# Nanobody designs against an SHSP domain-containing protein from Pyrodictiaceae

Target, the SHSP domain-containing protein from Pyrodictiaceae: MSVYEDIRRRLERLRERIVREIDQAFSEMEEVMRLSWSPDGSIQPLYTMYEYPDRYIVLVDLAAADTSSLEVKATETRLVIEARLEREVSFSDLYGTSLGRSVTFRHYRHELPLPPDADPSAISVRVRPNKIVEIIIPKRRQ

Starting nanobody, numbered sequentially from its first residue: QVQLVESGGGLVQPGRSLRLSCAASGYLLRLSVTAWYRQAPGKQRELVASINNYGDTNYADSVKGRFTISRDNGKNTVYLQMNSLKPEDTAVYYCNVGYNDYWGQGTQVTVSS

A model of the two together, with the target as the first chain:
Amino acid sequence: MSVYEDIRRRLERLRERIVREIDQAFSEMEEVMRLSWSPDGSIQPLYTMYEYPDRYIVLVDLAAADTSSLEVKATETRLVIEARLEREVSFSDLYGTSLGRSVTFRHYRHELPLPPDADPSAISVRVRPNKIVEIIIPKRRQ
Amino acid sequence: QVQLVESGGGLVQPGRSLRLSCAASGYLLRLSVTAWYRQAPGKQRELVASINNYGDTNYADSVKGRFTISRDNGKNTVYLQMNSLKPEDTAVYYCNVGYNDYWGQGTQVTVSS
């Protein structure tokens, strides 16, 4: 119970912080995004990792993703998250701004390091309402 | 929200077969380790079989060769096929996903003549 309430509150703060940071950086990013085309159409999802005594929980915001296409792959040291978008979306559609309208994306992709005590063989994945994905990674004993 | 529903238990004679099902909502079983456990009266809950997100399976020694764990990703369901049942297999069987503390209600399997 309390773990889920803490995760919900942290996710809400993360969303608010990320929106503010993106708004503040849009003028700086507009030049790069407008002039650079993303040939593979990939974007990094918003995410955070929480550490608990017996596990790690990675929360990933996969808004507009086709969750049937979700892939979560782990090695001893890396976690890779991929999912297709339901359709091409513009930068402005994802972040609620008119900046970057000409930049489109087709899939999410992100790779993050796993802590050395994470056990990639025992991963479980839960999809919450509104396309929030929980990736639960137990710690190895010792 | 998260729900695990075990089914397929019952009373059977020794030597017969049963197939248990674990239907999940909330979890993507194709990306999650899933396991069957069982608990007989007065005994500790023990692992029977597991299948991970890579398709690797493991079995308790007492059930190897008789039980098979499998997964239907389209139905988000994990199965336990139990052949050549013995009275010693009598227990409540539980489905579990990952290392979380969530457990279903279980399904009773009774093997007796």
């Amino acid at each position: 119970m309390s773990v889920y309430e803490d995760i919900r509150r942290r996710l809400e703060r993360l969303r608010e912080r990320i929106v503010r940071e993106i708004d503040q950086a849009f003028s700086e990013m507009e030049e790069v995004m407008r002039l650079s085309w993303s040939p593979d159409g990939s974007i990094q999802p918003l995410y955070t990792m929480y550490e608990y005594p017996d596990r790690y929980i990675v929360l990933v915001d996969l808004a507009a993703a086709d969750t049937s296409s979700l892939e979560v792959k782990a090695t001893e040291t890396r976690l890779v998250i991929e999912a297709r978008l339901e359709r091409e979306v513009s930068f402005s559609d994802l972040y609620g701004t008119s900046l970057g309208r000409s930049v489109t994306f087709r899939h999410y992709r992100h790779e993050l390091p796993l802590p050395p005590d994470a056990d990639p063989s025992a991963i479980s994945v839960r999809v919450r309402p509104n396309k929030i994905v929980e990736i639960i990674i137990p710690k190895r004993r010792q | 929200q998260v729900q695990l529903v075990e089914s397929g238990g019952g009373l059977v004679q020794p030597g017969r077969s049963l197939r248990l099902s674990c239907a999940a909502s909330g979890y993507l079983l194709r990306l999650s380790v899933t396991a069957w456990y069982r608990q007989a009266p007065g005994k500790q809950r023990e692992l029977v079989a597991s299948i991970n997100n890579y398709g690797d399976t493991n079995y308790a020694d007492s059930v190897k060769g008789r039980f098979t764990i499998s997964r239907d990703n389209g139905k988000n369901t994990v199965y336990l096929q139990m052949n050549s049942l013995k009275p010693e297999d009598t227990a409540v069987y539980y489905c579990n996903v990952g290392y979380n503390d969530y457990w279903g209600q279980g399904t009773q399997v009774t093997v007796s003549s």

Every structure and every binding outcome described here was computed by a structure prediction model; none was measured in an experiment.

## 1. N100D

The first design carried a single mutation in CDR3, N100D. Predicted affinity was higher than for the starting nanobody, so D100 was carried forward into the parent sequence. The contacts don't explain the gain. Neither N100 nor D100 held a steady contact with the target, and although the mutation swaps a neutral side chain for a negatively charged one of similar size, no target partner for that charge was seen.

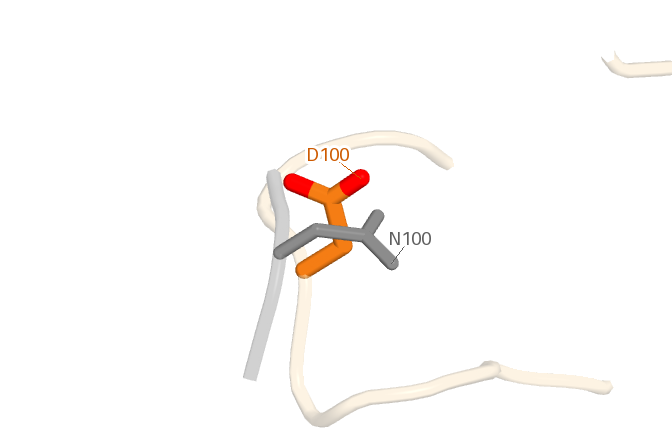
Close-up of N100D, with the old side chain in gray and the new one in orange; no target residue is close enough to be drawn. These views use one predicted model apiece and draw its polar contacts as dashes; the text counts only contacts that most of the models share.

## 2. L31V

This design changed one CDR1 residue, L31V. It was expected to hurt binding badly, and the parent sequence stayed as it was. In the parent, the binder's L31 lay against two hydrophobic target residues, L70 and V125. V31 kept V125 but no longer touched L70. Next to it, the binder's R30 also lost one of its hydrogen bonds, the one to the backbone of the target's T67. Valine is just as greasy as leucine but smaller, so the likely problem is reach: the shorter side chain seems unable to cover both target residues.

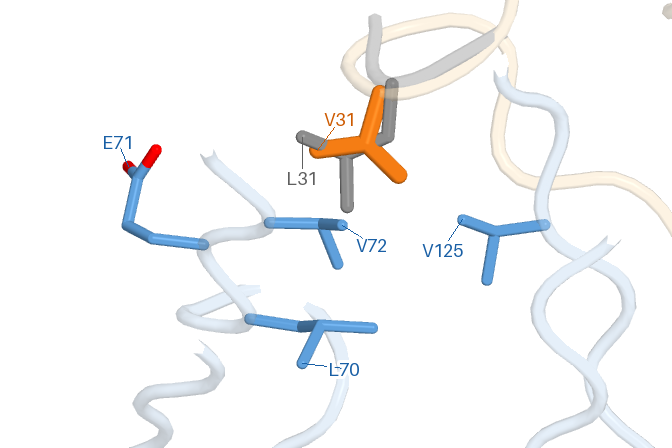
Close-up of L31V with target residues L70, E71, V72 and V125.

## 3. L28S and N52Q

Two mutations came together here, L28S in CDR1 and N52Q in CDR2. Predicted affinity was much lower, and neither was kept. The binder's L28 had rested against the target's V127 while pairing backbone to backbone with V125. N52 had only a light contact with the target's S121. In the new design, neither S28 nor Q52 could be placed reliably against the target. Serine is small and polar, a poor substitute for leucine beside a valine, which may account for much of the loss. Still, the two mutations were not separated, so the share of each is unknown.

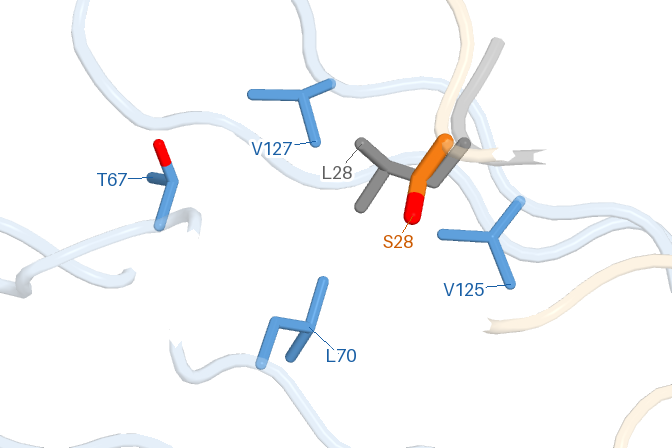
Close-up of L28S with target residues T67, L70, V125 and V127.

## 4. V33H and Y54K

The next design paired V33H in CDR1 with Y54K in CDR2. Predicted affinity was essentially unchanged, and the parent sequence was retained. H33 did what V33 had done: it touched the target's A122 and kept the backbone pairing with I123. Position 54 changed more. The side chain of Y54 had hydrogen-bonded to the backbone of the target's A74 and P120, whereas K54 made only slight contact with A74. Because the backbone pairing at position 33 does not depend on the side chain, a polar residue there is probably tolerable. Why losing the Y54 hydrogen bonds carried no visible cost is not clear from the contacts.

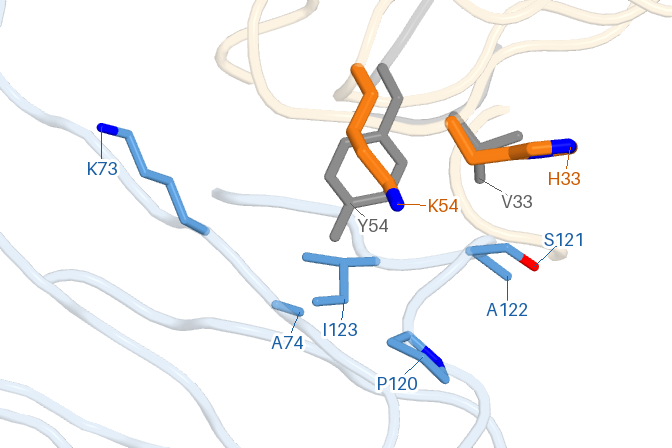
Close-up of V33H and Y54K with target residues K73, A74, P120, S121, A122 and I123.

## 5. R30H and Y54N

R30H in CDR1 and Y54N in CDR2 were tested together. The pair was expected to hurt binding severely, and both were dropped. The binder's R30 had been one of its busiest residues, with its side chain hydrogen-bonded to the backbone of the target's T67, S68 and L70 and forming a salt bridge with E71. H30 kept no more than a light touch on L70. At position 54, N54 lost the hydrogen bonds to A74 and P120 and merely grazed both. The binder's N53 gained a contact with I123, which evidently did not compensate. Histidine is shorter than arginine and usually carries little positive charge, so the lost salt bridge is a plausible cause, though Y54N may have contributed.

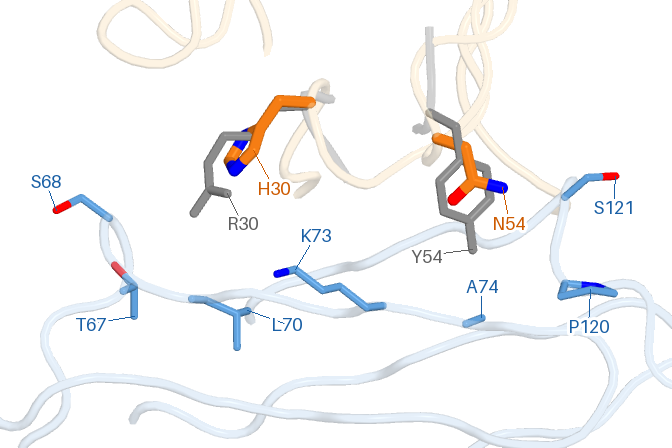
Close-up of Y54N and R30H with target residues T67, S68, L70, K73, A74, P120 and S121.

## 6. L28F and N52Y

This design put larger aromatic residues at two positions, L28F and N52Y. Predicted affinity fell far below that of the parent sequence, which remained in place. On contacts alone, that is surprising. F28 kept the backbone pairing with the target's V125 and touched T67, L70, V125 and V127, more than L28 had. Y52 settled against S121, where N52 had made only light contact. The one recorded loss was the hydrogen bond from the binder's R30 to the backbone of T67. Phenylalanine's extra bulk may have disturbed that neighbor, but the contacts don't settle it, and the effects of the two mutations can't be told apart.

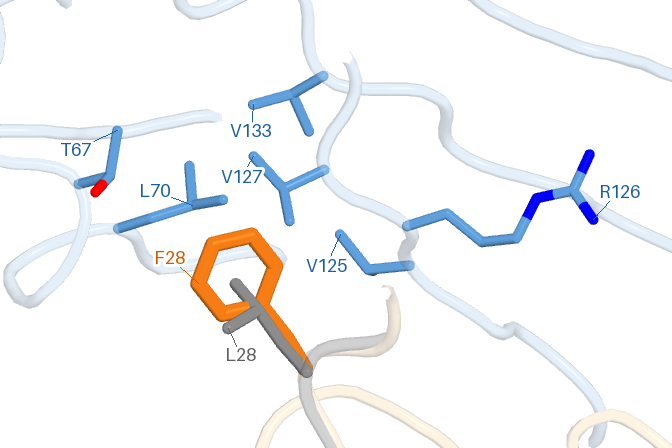
Close-up of L28F with target residues T67, L70, V125, R126, V127 and V133.

## 7. G26E and L31S

Here G26E and L31S, both in CDR1, were combined. The design was expected to bind much more weakly, and neither mutation was adopted. In the parent, the binder's G26 paired backbone to backbone with the target's V127, and L31 covered L70 and V125. Neither E26 nor S31 had a dependable position on the target. As with L31V, the new residue at position 31 is smaller than leucine, and serine is also polar, so poorer cover of L70 and V125 is a reasonable inference. G26E was never tried alone, and its own effect remains open.

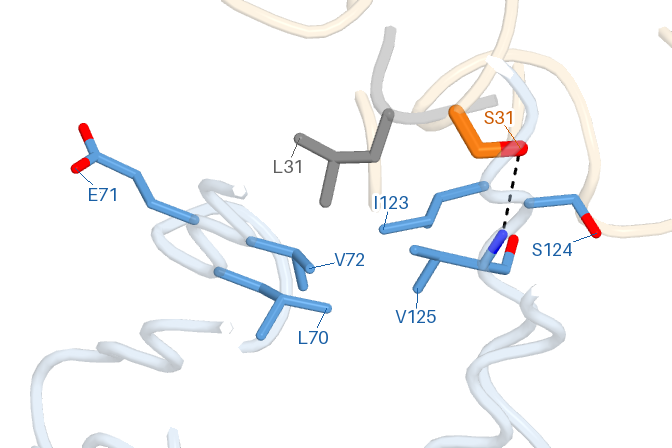
Close-up of L31S with target residues L70, E71, V72, I123, S124 and V125.

## 8. S32R

A single CDR1 mutation, S32R, was tested next. Predicted affinity dropped sharply, and S32 stayed. This small residue had touched the target's S124 while its side chain hydrogen-bonded to the backbone of V125. The model could not place R32 with any certainty. Arginine is far larger than serine and carries a charge, so it probably does not fit where serine sat.

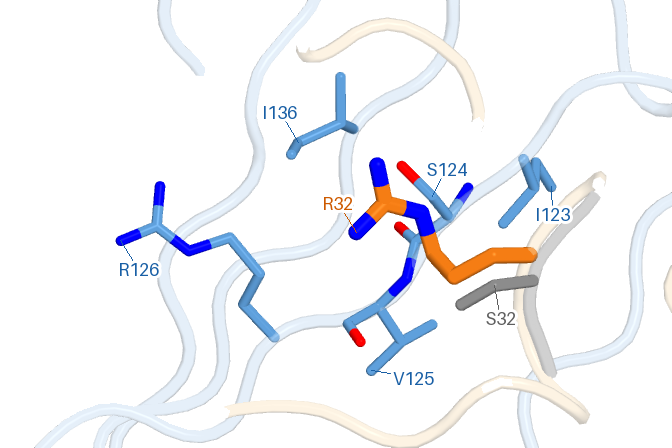
Close-up of S32R, laid onto the earlier design's pose, with target residues I123, S124, V125, R126 and I136.

## 9. Y27E

Y27E replaced an aromatic residue at the start of CDR1 with an acidic one. It was expected to hurt binding greatly, leaving the parent sequence unchanged. The binder's Y27 had lain against the target's S124 and R126. One might have hoped that a negative charge would attract R126, yet E27 had no reliable placement there. The simplest inference is that the broad aromatic ring matters more at this position than an opposite charge.

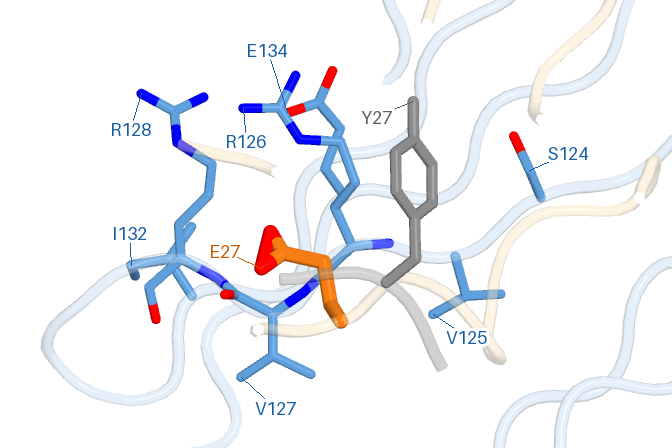
Close-up of Y27E, laid onto the earlier design's pose, with target residues S124, V125, R126, V127, R128, I132 and E134.

## 10. Y27R and L28Y

Two neighboring mutations, Y27R and L28Y, made up this design. Predicted affinity was again far lower, and the parent sequence kept both original residues. Y27 had covered the target's S124 and R126; L28 had touched V127 and paired with the backbone of V125. Neither replacement could be positioned with confidence. R27 gives up the aromatic ring, as E27 did, and also brings a positive charge toward the positively charged R126. That probably counted against it, but L28Y changed at the same time and may share the blame.

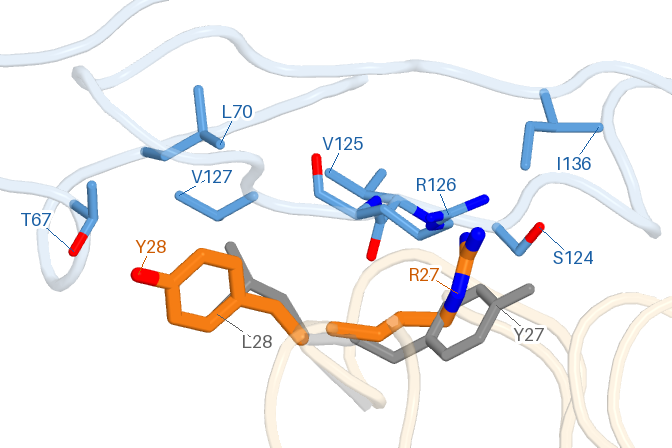
Close-up of Y27R and L28Y, laid onto the earlier design's pose, with target residues T67, L70, S124, V125, R126, V127 and I136.

## 11. N52A and Y54W

In CDR2, N52A was joined with Y54W. The pair was expected to hurt binding, though less drastically than many of the others, and it was not carried forward. A52 had no steady contact with the target, where N52 had lightly touched S121. W54 lay against P120 and S121 but lost the hydrogen bonds that Y54 had made to the backbone of A74 and P120. The new aromatic contacts may not have repaid those lost bonds, but N52A could also have played a part.

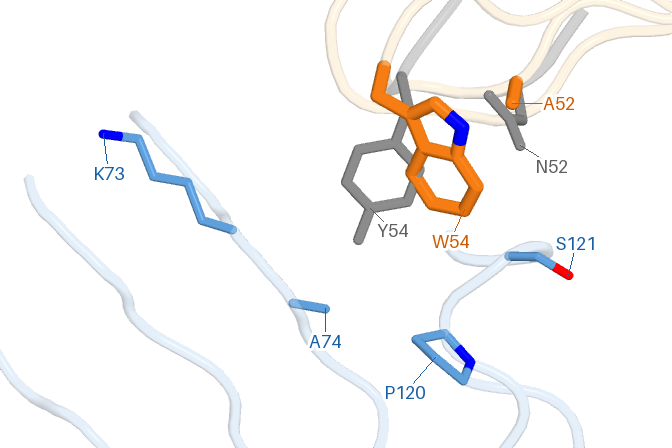
Close-up of Y54W and N52A with target residues K73, A74, P120 and S121.

## 12. N53T

The single CDR2 mutation N53T followed. Predicted affinity was lower, and N53 was kept. In the parent, this asparagine had made light contacts with four target residues: V72, P120, S121 and I123. T53 kept only a slight one with I123. Threonine lacks asparagine's amide group, and that may be why it engaged less of this stretch.

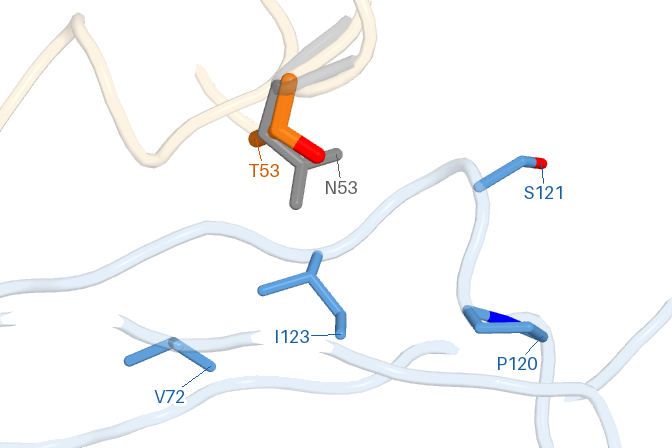
Close-up of N53T with target residues V72, P120, S121 and I123.

## 13. S32A and N52G

S32A and N52G were introduced together. The design was expected to do much worse than the parent sequence, which again stood. S32 had supplied a side-chain hydrogen bond to the backbone of the target's V125 as well as a contact with S124, and N52 a light touch on S121. Neither A32 nor G52 was confidently placed. Alanine is as small as serine but has no hydroxyl, so it cannot make that side-chain hydrogen bond, a likely part of the loss. How much N52G added is unknown.

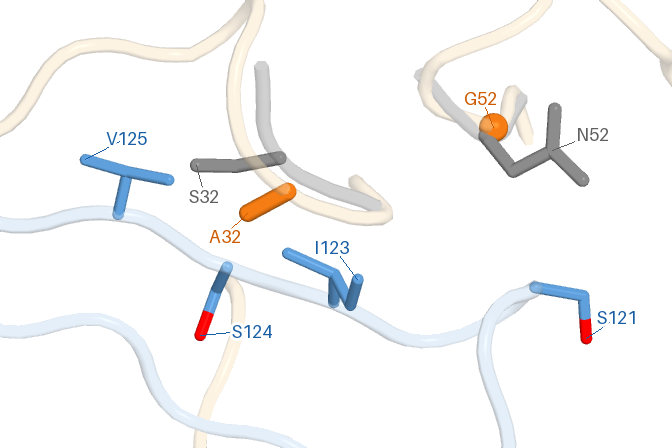
Close-up of S32A and N52G, laid onto the earlier design's pose, with target residues S121, I123, S124 and V125.

## 14. V33K and Y54H

This design returned to two earlier positions with V33K and Y54H. Predicted affinity was higher, and both mutations entered the parent sequence. K33 held the same contacts as V33, touching the target's A122 and pairing with the backbone of I123. H54 kept the side-chain hydrogen bond to the backbone of A74 and also touched S121. Beside it, the unchanged N53 gained side-chain hydrogen bonds to the backbone of P120 and A122, along with a contact with S121. These added contacts may explain the gain, since histidine is smaller than tyrosine yet can still hydrogen-bond. The two mutations were not tested separately.

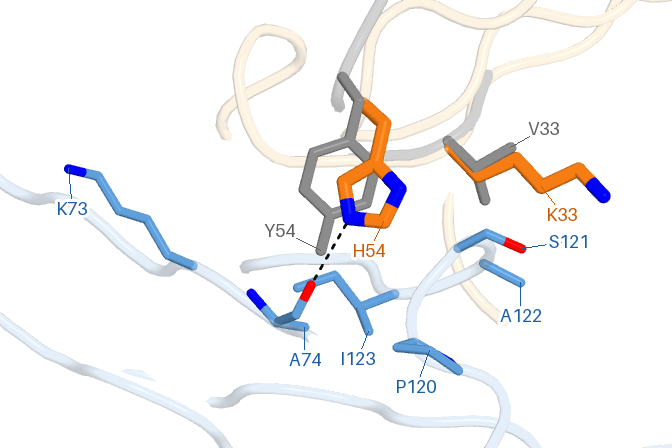
Close-up of V33K and Y54H with target residues K73, A74, P120, S121, A122 and I123.

## 15. G98P and Y99M

The CDR3 mutations G98P and Y99M were made together. They were expected to help, and both were carried forward. P98 rested on the target's A122, where G98 had only lightly touched S124. M99 stayed against D54, R55, I136 and P138, as Y99 had; it lost the tyrosine's hydrogen bond to D54, but its backbone gained one to R55. The binder's V97 also picked up S124. There were costs elsewhere: Y27 lost its contact with V125, and N52 a hydrogen bond to the backbone of S121. Methionine and proline are both nonpolar, which may suit A122, I136 and P138, but credit can't be divided between them.

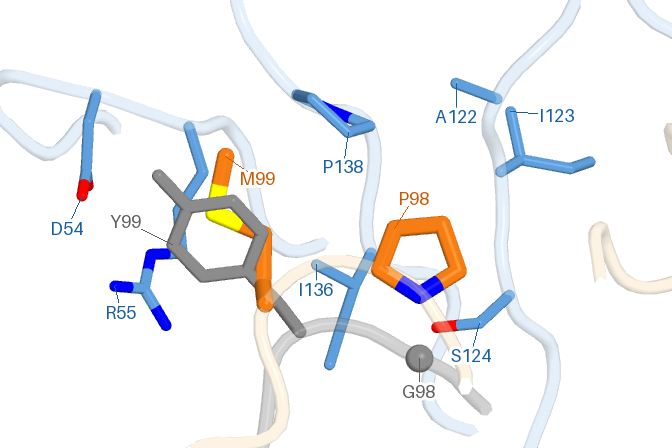
Close-up of Y99M and G98P with target residues D54, R55, A122, I123, S124, I136 and P138.

## The final design

The last design was the best of the run. It combines N100D, V33K, Y54H, G98P and Y99M, and its predicted affinity was far higher than that of the starting nanobody.

Final nanobody: QVQLVESGGGLVQPGRSLRLSCAASGYLLRLSKTAWYRQAPGKQRELVASINNHGDTNYADSVKGRFTISRDNGKNTVYLQMNSLKPEDTAVYYCNVPMDDYWGQGTQVTVSS

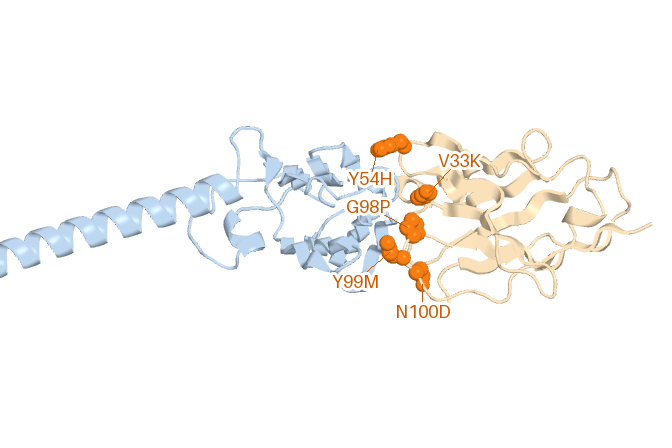
The whole final complex, with the target in pale blue, the binder in pale orange and the side chains that differ from the start shown as orange spheres.

## What this target wants from a binder

The predictions favor leaving most of CDR1 alone. Position 31 wants a leucine-sized hydrophobic side chain against the target's L70 and V125; valine alone was much worse, and serine failed in a pair. Position 32 wants a small residue with a hydroxyl, facing S124 and V125: arginine alone was much worse, and alanine did badly alongside another mutation. Position 27 wants an aromatic ring near S124 and R126, and neither charge replaced it.

Leucine looks best at position 28, though serine, phenylalanine and tyrosine were each tried only with a partner. The evidence for keeping R30, with its salt bridge to E71, and G26 is likewise suggestive, since each was changed only once and in a pair. Position 33 is more forgiving: histidine and lysine both kept its contacts with A122 and I123.

In CDR2, the predictions favor asparagine at position 53, facing the loop from P120 to I123. Histidine looks promising at position 54, where it can bond to the backbone of A74, though it was tested only with V33K. No replacement for N52 came with a gain, but none was tried alone.

In CDR3, nonpolar residues at positions 98 and 99 are favored as a pair, against A122 and against the patch formed by D54, R55, I136 and P138. Aspartate at position 100 is favored too, for reasons the contacts don't show. Above all, the predictions warn against trading the snug, hydrophobic fit of CDR1 for charge, or for bulk that merely adds contacts.